The target is an S24 family peptidase from Desulfovibrionaceae. The site considered here is a set of strands bordered by loops and a little helix, where hydrophobic side chains lie close to charged ones.

Target sequence: RKGNPRDMVLMRVSGDSMEPEIMDNDIVLIDQGKRDVTPGRLYAIGFDEAIYLKRIDILPGKVILKSTNAAYPPVELDTRGDCEDAFRVIGRVLGCGREYK

The binder is a nanobody of 118 residues, which starts as: QVQLVETGGGLVQPGGSLKLSCAASGSISSFQEVGWYRQAPGKQRELVATMLRSGSTNSEDSVKGRFTISRDNAKNTVYLQMNSLKPEDTAVYYCNALSLSGIPRNYWGQGTQVTVSS

In silico complex, binder last:
């Protein structure tokens, strides 16, 4: 149940798709040992070369990637799709920290 | 920008072996994760084996005991040793590398075809 610290990593957030929950330049803690998707939980995912933070819903034949920021509509992915555009799960986001200046 | 180039794919009979190589255009010692994925026609790309910067490895259950991921940081190369190959292993195999320093990036190679057929 507890994550393995050796599988955990920090990542600096770039962008506003999870605002106001997670802000640009926040630091997120990612557990790379937790890649099985639990609906409604927050994950770091790869899509092409970019890395995104998304909540993931799994439906028959598709995956829905959701942002907190309403300016970003949900993205539907066909789970029968292929090529280098396929998403991959990097790990579950466990927490978020913010530097104050 | 890092480029990944896979080699070593080909046609092999069931029970055979192949060793895939993934040459990186830059240093791999700083990547948070390196790994191999595969994609069969009509299927989603799936994890085969990964190795974290810590050395921790993870493999899909169907390949455990048969496939081994390794790396040589001096050569900037990631390997996948595939033994006891089965027709179900037929797929395009992709090298993957994750960088979390600076702007996070998820790198893929172009893929190499592995075909297991009698």

Numbering runs sequentially along each chain and follows no antibody scheme. All structures and binding outcomes here are computed predictions, not measurements.

At the start, the binder's CDR3 loop lies across the target's Val9, Met11, Ile51 and Ile90 and pairs with the backbone of target Glu49. CDR1 reaches the target's Gln32, Arg35 and Arg88, while CDR2 sits near its helical Arg6 and Asp7. Binder framework residues Tyr37 and Trp108 also rest against target Arg88. Each candidate makes one change to the template, meaning the best design so far, and is compared with it.

## Candidate 1: S54R

S54R is predicted to make the binder bind far worse. In CDR2, Ser54 only grazes target Arg6, and with arginine there the binder cannot be placed reliably. A long cation beside another may bring both crowding and repulsion.

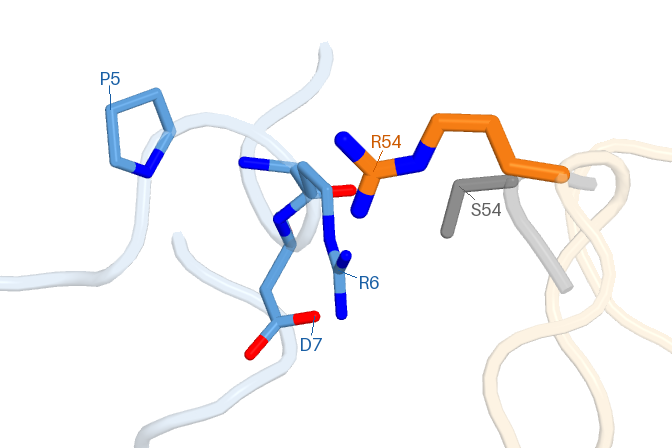
S54R laid onto the template's pose, with the old side chain gray, the new one orange, and target Pro5, Arg6 and Asp7 blue. Dashes in these pictures mark polar contacts in a single prediction; only those that persist from model to model count as bonds in the text.

## Candidate 2: S54D

Carrying S54D, the nanobody is probably a weaker binder than the template. Aspartate could in principle pair with target Arg6, but it finds no lasting partner and the binder sits differently. Since both charges fare badly, a small neutral residue seems to suit this spot.

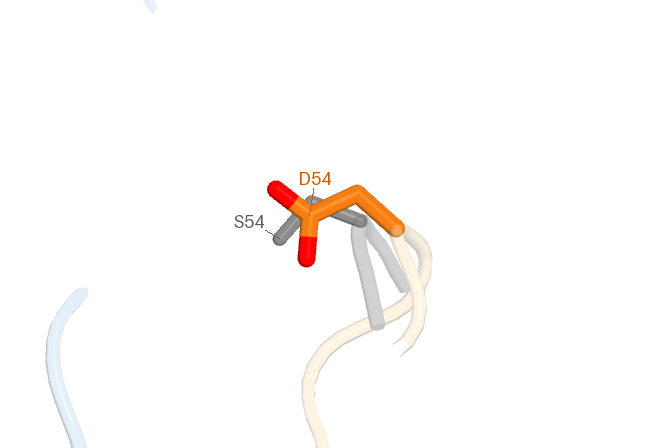
S54D, with the old binder laid onto the new pose and no target residue near enough to draw.

## Candidate 3: Q32N

Checked in silico, Q32N looks like a wash. The binder's Gln32, in CDR1, rests on target Val9 and hydrogen-bonds to the target's own Gln32. The shorter asparagine just brushes them. Elsewhere, binder Trp108 gains a hydrogen bond and Gln1 loses one, so small effects may cancel. The template stays.

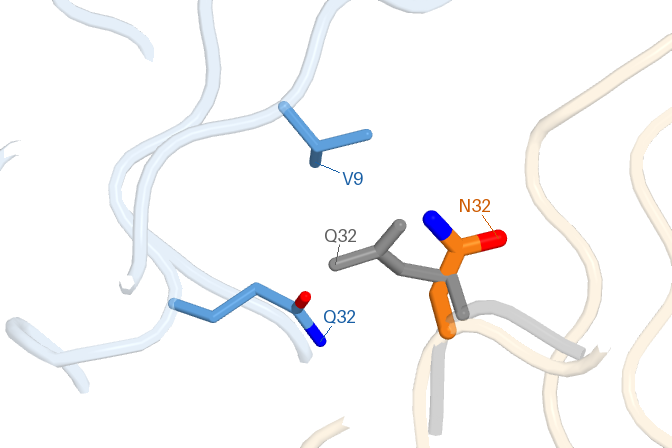
Q32N beside target Val9 and Gln32.

## Candidate 4: P104N

The complex bearing P104N is likely tighter than the template's. Like the proline it replaces in CDR3, Asn104 lies against target Met11 and Ile51, but it adds a hydrogen bond to the backbone of target Arg12, which proline's side chain cannot make. That plausibly outweighs losses elsewhere, including binder Gln32's hydrogen bond. P104N joins the template.

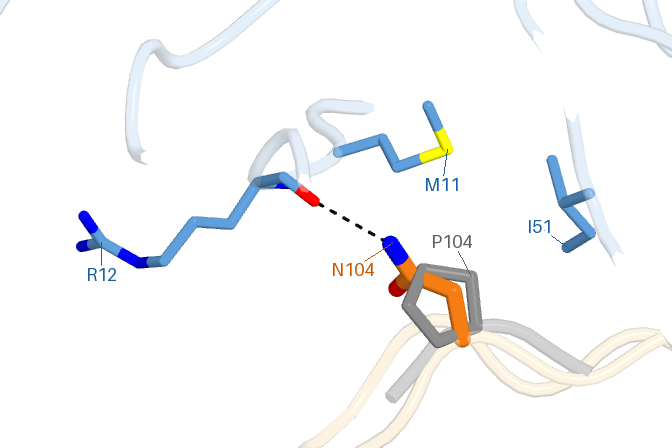
P104N with target Met11, Arg12 and Ile51.

## Candidate 5: L98F

With L98F in place, predicted binding falls steeply. Leu98, in CDR3, nestles against target Ile51 and Ile90, whereas the phenylalanine variant has no dependable placement. The ring is still hydrophobic, but probably too bulky and rigid for the space.

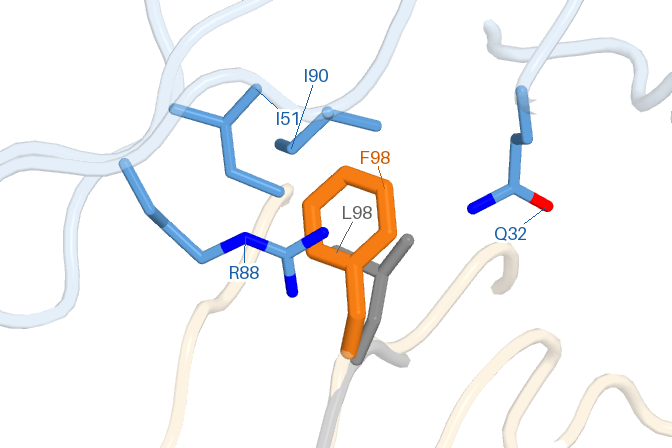
L98F laid onto the template's pose, near target Gln32, Ile51, Arg88 and Ile90.

## Candidate 6: N106K

Under N106K, computed affinity goes down sharply. Asn106, in CDR3, touches target Gly46, Glu49, Ile51 and Arg88 and hydrogen-bonds to the target backbone at Asp48 and Glu49. With lysine, no convincing complex emerges, perhaps because a long, positive side chain is unwelcome beside Arg88.

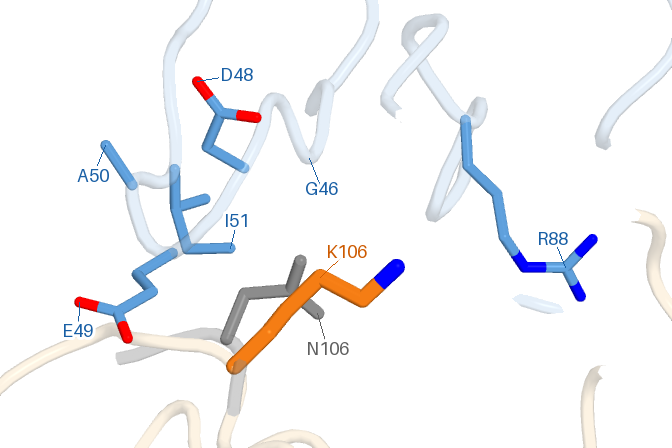
N106K among target Gly46, Asp48, Glu49, Ile51 and Arg88.

## Candidate 7: N106D

N106D is predicted to make the binder bind better. Asp106 keeps the backbone pairing with target Glu49, gives up contact with target Asp48 and Ile51, and forms a salt bridge with target Arg88. Among other adjustments, binder Trp108 moves its hydrogen bond from Asp48 to Glu49. Aspartate has nearly the shape of asparagine, so charge is the likely cause, in keeping with the lysine result. N106D is carried forward.

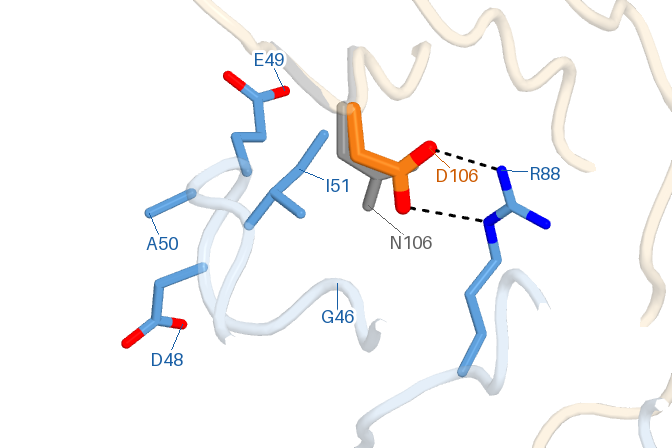
N106D among target Gly46, Asp48, Glu49, Ile51 and Arg88.

## Candidate 8: L98V

Carrying L98V, the nanobody is probably a much weaker binder than the template. Valine still reaches target Ile90 but loses Ile51. The binder shifts, and its Gln44 and Ser54 lose hydrogen bonds to the target backbone. Leucine's extra length appears necessary to span the isoleucines.

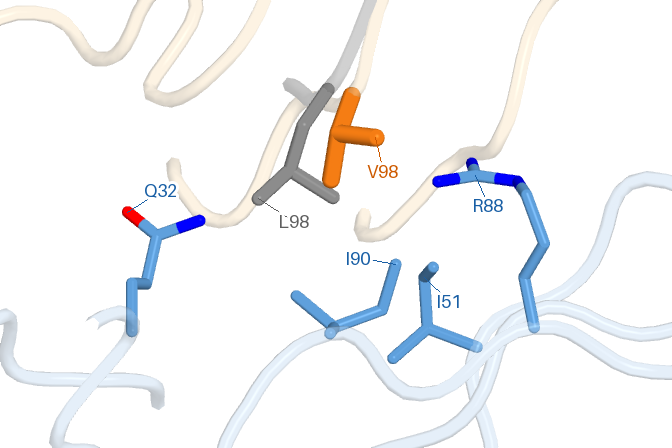
L98V with target Gln32, Ile51, Arg88 and Ile90.

## Candidate 9: E33L

In silico, E33L looks like a major downgrade. Glu33, in CDR1, forms salt bridges with target Arg35 and Arg88 and a hydrogen bond with target Gln32. Leucine can supply none of these, which may be why the variant finds no clear way to dock.

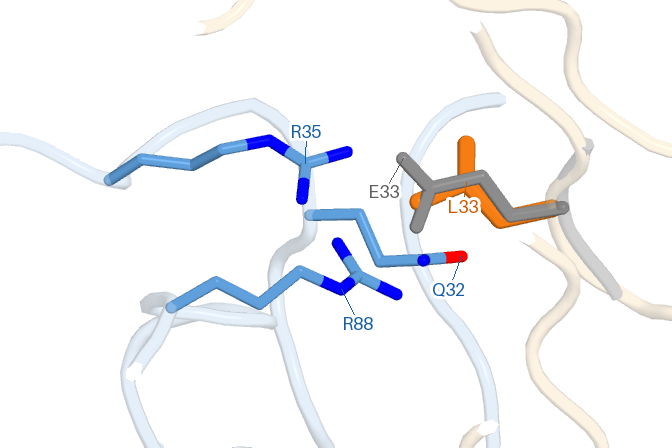
E33L laid onto the template's pose, near target Gln32, Arg35 and Arg88.

## Candidate 10: E33A

The complex bearing E33A is likely far looser than the template's. Alanine removes the same polar network, and again the binder's position is uncertain. Because so small a residue is unlikely to clash, the missing carboxylate is the better explanation for both results.

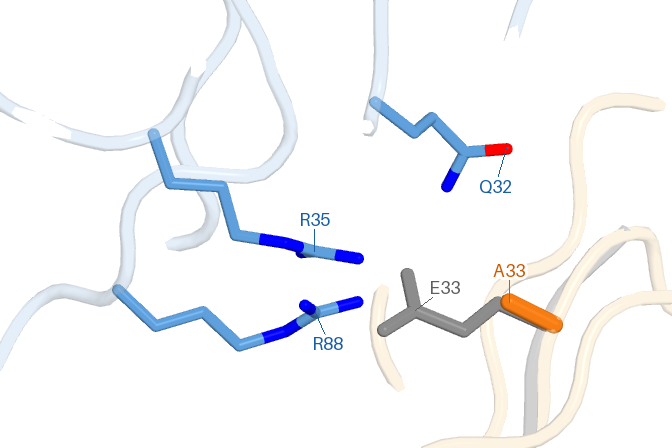
E33A laid onto the template's pose, near target Gln32, Arg35 and Arg88.

## Candidate 11: S56Y

With S56Y in place, modelled binding falls a long way. In the template, Ser56 of CDR2 hydrogen-bonds to target Asp7. Tyrosine leans on target Arg6 instead, and binder Ser54 loses a hydrogen bond to that residue's backbone. The ring's contact seems a poor trade for these short polar links.

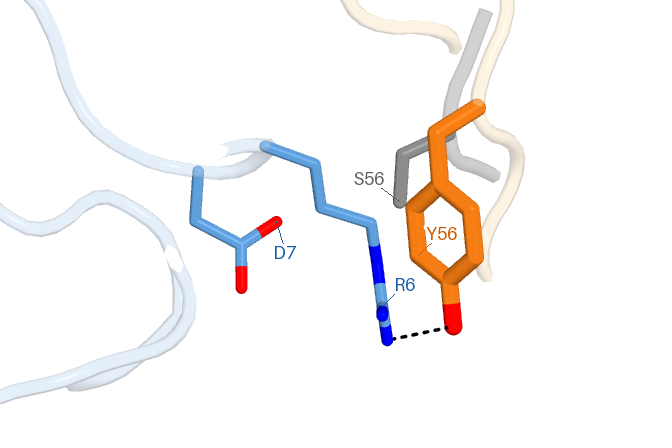
S56Y beside target Arg6 and Asp7.

## Candidate 12: L100S

Under L100S, expected affinity drops greatly. Leu100, in CDR3, covers target Val9 and Met11, while the serine variant yields no trustworthy arrangement. A small polar side chain presumably leaves this greasy patch uncovered.

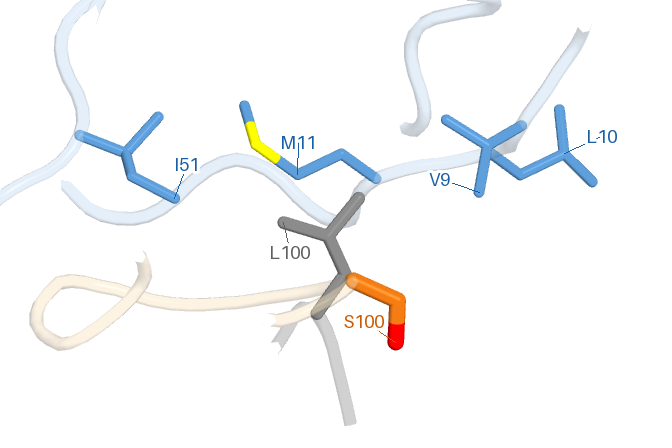
L100S laid onto the template's pose, near target Val9, Leu10, Met11 and Ile51.

## Candidate 13: L98E

L98E is predicted to make the binder bind far worse. Leucine's fit against target Ile51 and Ile90 gives way to a poorly defined complex. Although target Arg88 is nearby, burying a charge against the isoleucines probably costs more than any pairing could repay.

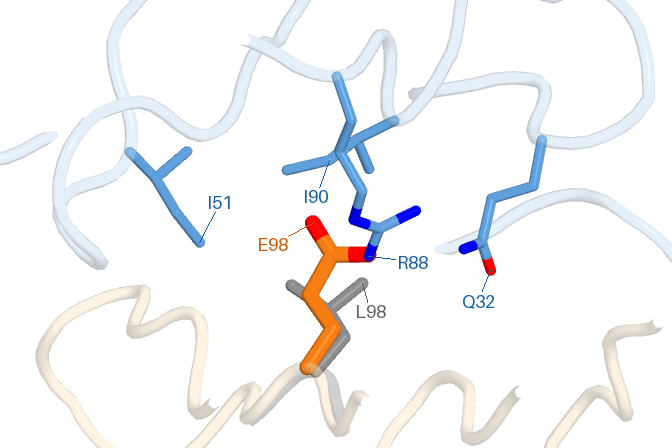
L98E laid onto the template's pose, near target Gln32, Ile51, Arg88 and Ile90.

## Candidate 14: L98Q

Carrying L98Q, the nanobody is expected to be a much weaker binder than the template. Glutamine offers target Ile51 and Ile90 a neutral amide, yet the binder again lacks a reliable position. Taken together, the changes at position 98 suggest that both hydrophobicity and leucine's shape matter.

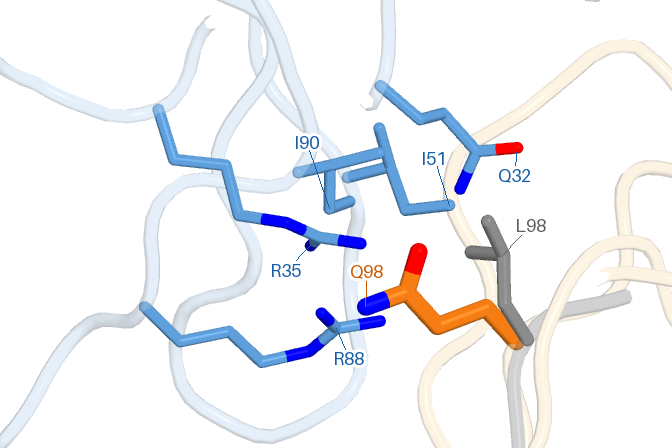
L98Q laid onto the template's pose, near target Gln32, Arg35, Ile51, Arg88 and Ile90.

## Candidate 15: S54D

Checked in silico on the current template, S54D looks like a severe downgrade. Ser54 now lies against target Arg6 and hydrogen-bonds with it, and the aspartate variant has no credible docking. The penalty is larger than in candidate 2, possibly because there is now more to lose at this position.

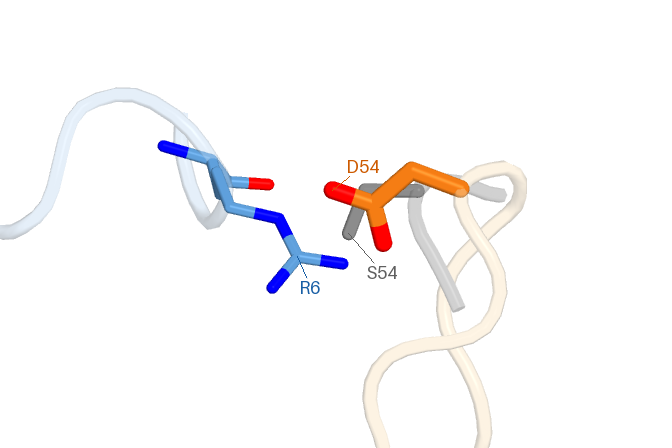
S54D laid onto the template's pose, beside target Arg6.

## Candidate 16: N104T

The complex bearing N104T is likely looser than the template's. Threonine keeps contact with target Met11 but loses Ile51 and the bond to the Arg12 backbone, probably for lack of reach. Binder Arg105 gains a salt bridge with target Glu49, which apparently cannot offset these and other losses.

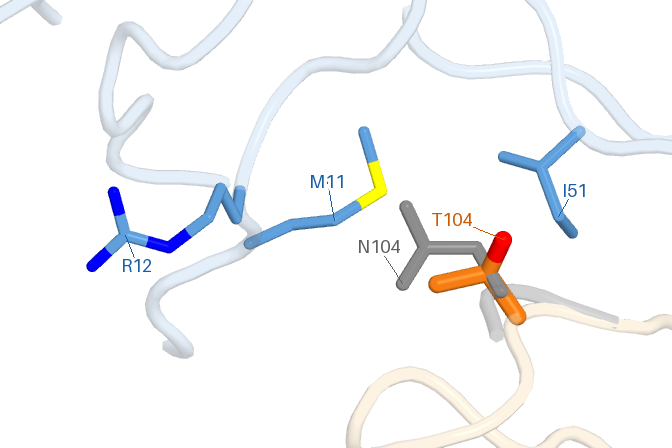
N104T with target Met11, Arg12 and Ile51.

## Candidate 17: N104L

With N104L in place, predicted binding falls heavily. Leucine might seem a match for target Met11 and Ile51, but no well-defined complex results. Its side chain cannot bond to the backbone of target Arg12. Proline docked without that bond, however, so leucine's shape may also be at fault.

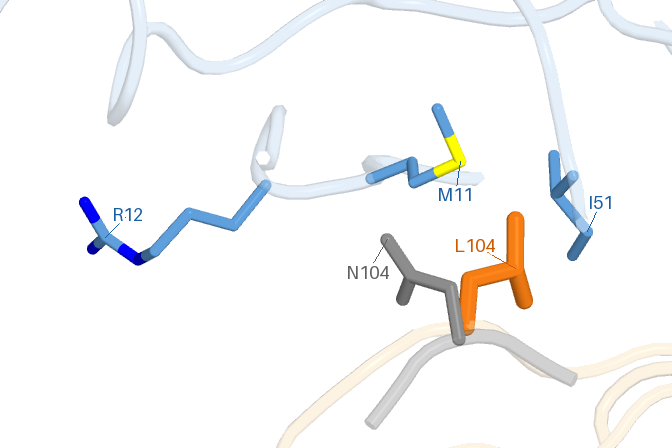
N104L laid onto the template's pose, near target Met11, Arg12 and Ile51.

## Candidate 18: I103P

Under I103P, computed affinity goes up. Neither residue at this CDR3 position makes lasting contact with the target, so direct contacts do not explain the gain. Proline may stiffen the loop in a useful shape, and the hydrogen bond between binder Gln32 and target Gln32 returns. I103P enters the template.

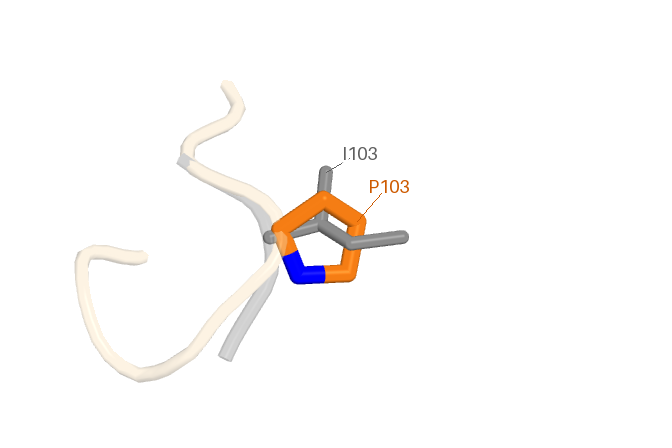
I103P, with no target residue near enough to draw.

## Candidate 19: D106N

D106N is predicted to make the binder bind far worse. Asparagine recovers its contacts with target Ile51 and the Asp48 backbone but gives up the salt bridge to target Arg88. Binder Gln32 also loses its hydrogen bond, and Trp108 switches back from target Glu49 to Asp48. This reversal supports the value of negative charge here, and Asp106 stays.

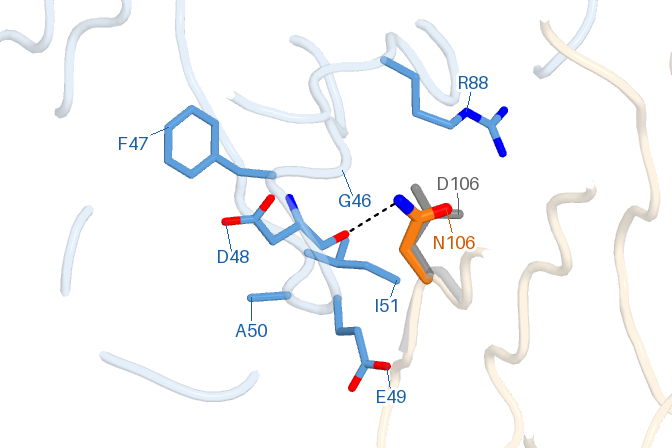
D106N among target Gly46, Asp48, Glu49, Ile51 and Arg88.

## The resulting design

The best design is candidate 18, which carries I103P, P104N and N106D. It is predicted to bind far better than the starting nanobody, with a confidently modelled interface.

Its sequence: QVQLVETGGGLVQPGGSLKLSCAASGSISSFQEVGWYRQAPGKQRELVATMLRSGSTNSEDSVKGRFTISRDNAKNTVYLQMNSLKPEDTAVYYCNALSLSGPNRDYWGQGTQVTVSS

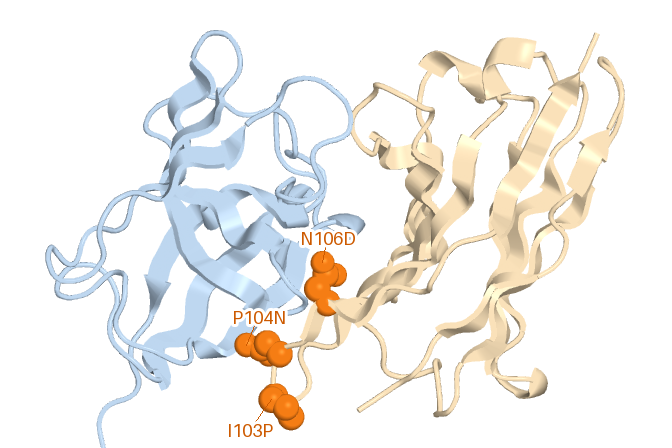
The whole final complex, with the target pale blue, the binder pale orange and side chains that differ from the start as orange spheres.

## What this target wants

The predictions favor acidic side chains facing the target's arginines: binder Glu33 against Arg35 and Arg88, and binder Asp106 against Arg88. The binder's Tyr37, Asn96 and Trp108 also surround Arg88, though no candidate tests them.

On the hydrophobic strands, they favor binder Leu98 across target Ile51 and Ile90, and Leu100 over target Val9 and Met11. At the edge of this patch, binder Asn104 combines packing with a hydrogen bond to the target backbone, and Pro103 seems to help indirectly. Near target Arg6 and Asp7, the preference is for small, neutral serines at binder positions 54 and 56.

In the binder, the predictions argue against removing the negative charge at 33 or 106, placing a larger, smaller or polar residue at 98, and making 100 small and polar. They also disfavor threonine or leucine at 104, either charge at 54, and a bulky ring at 56.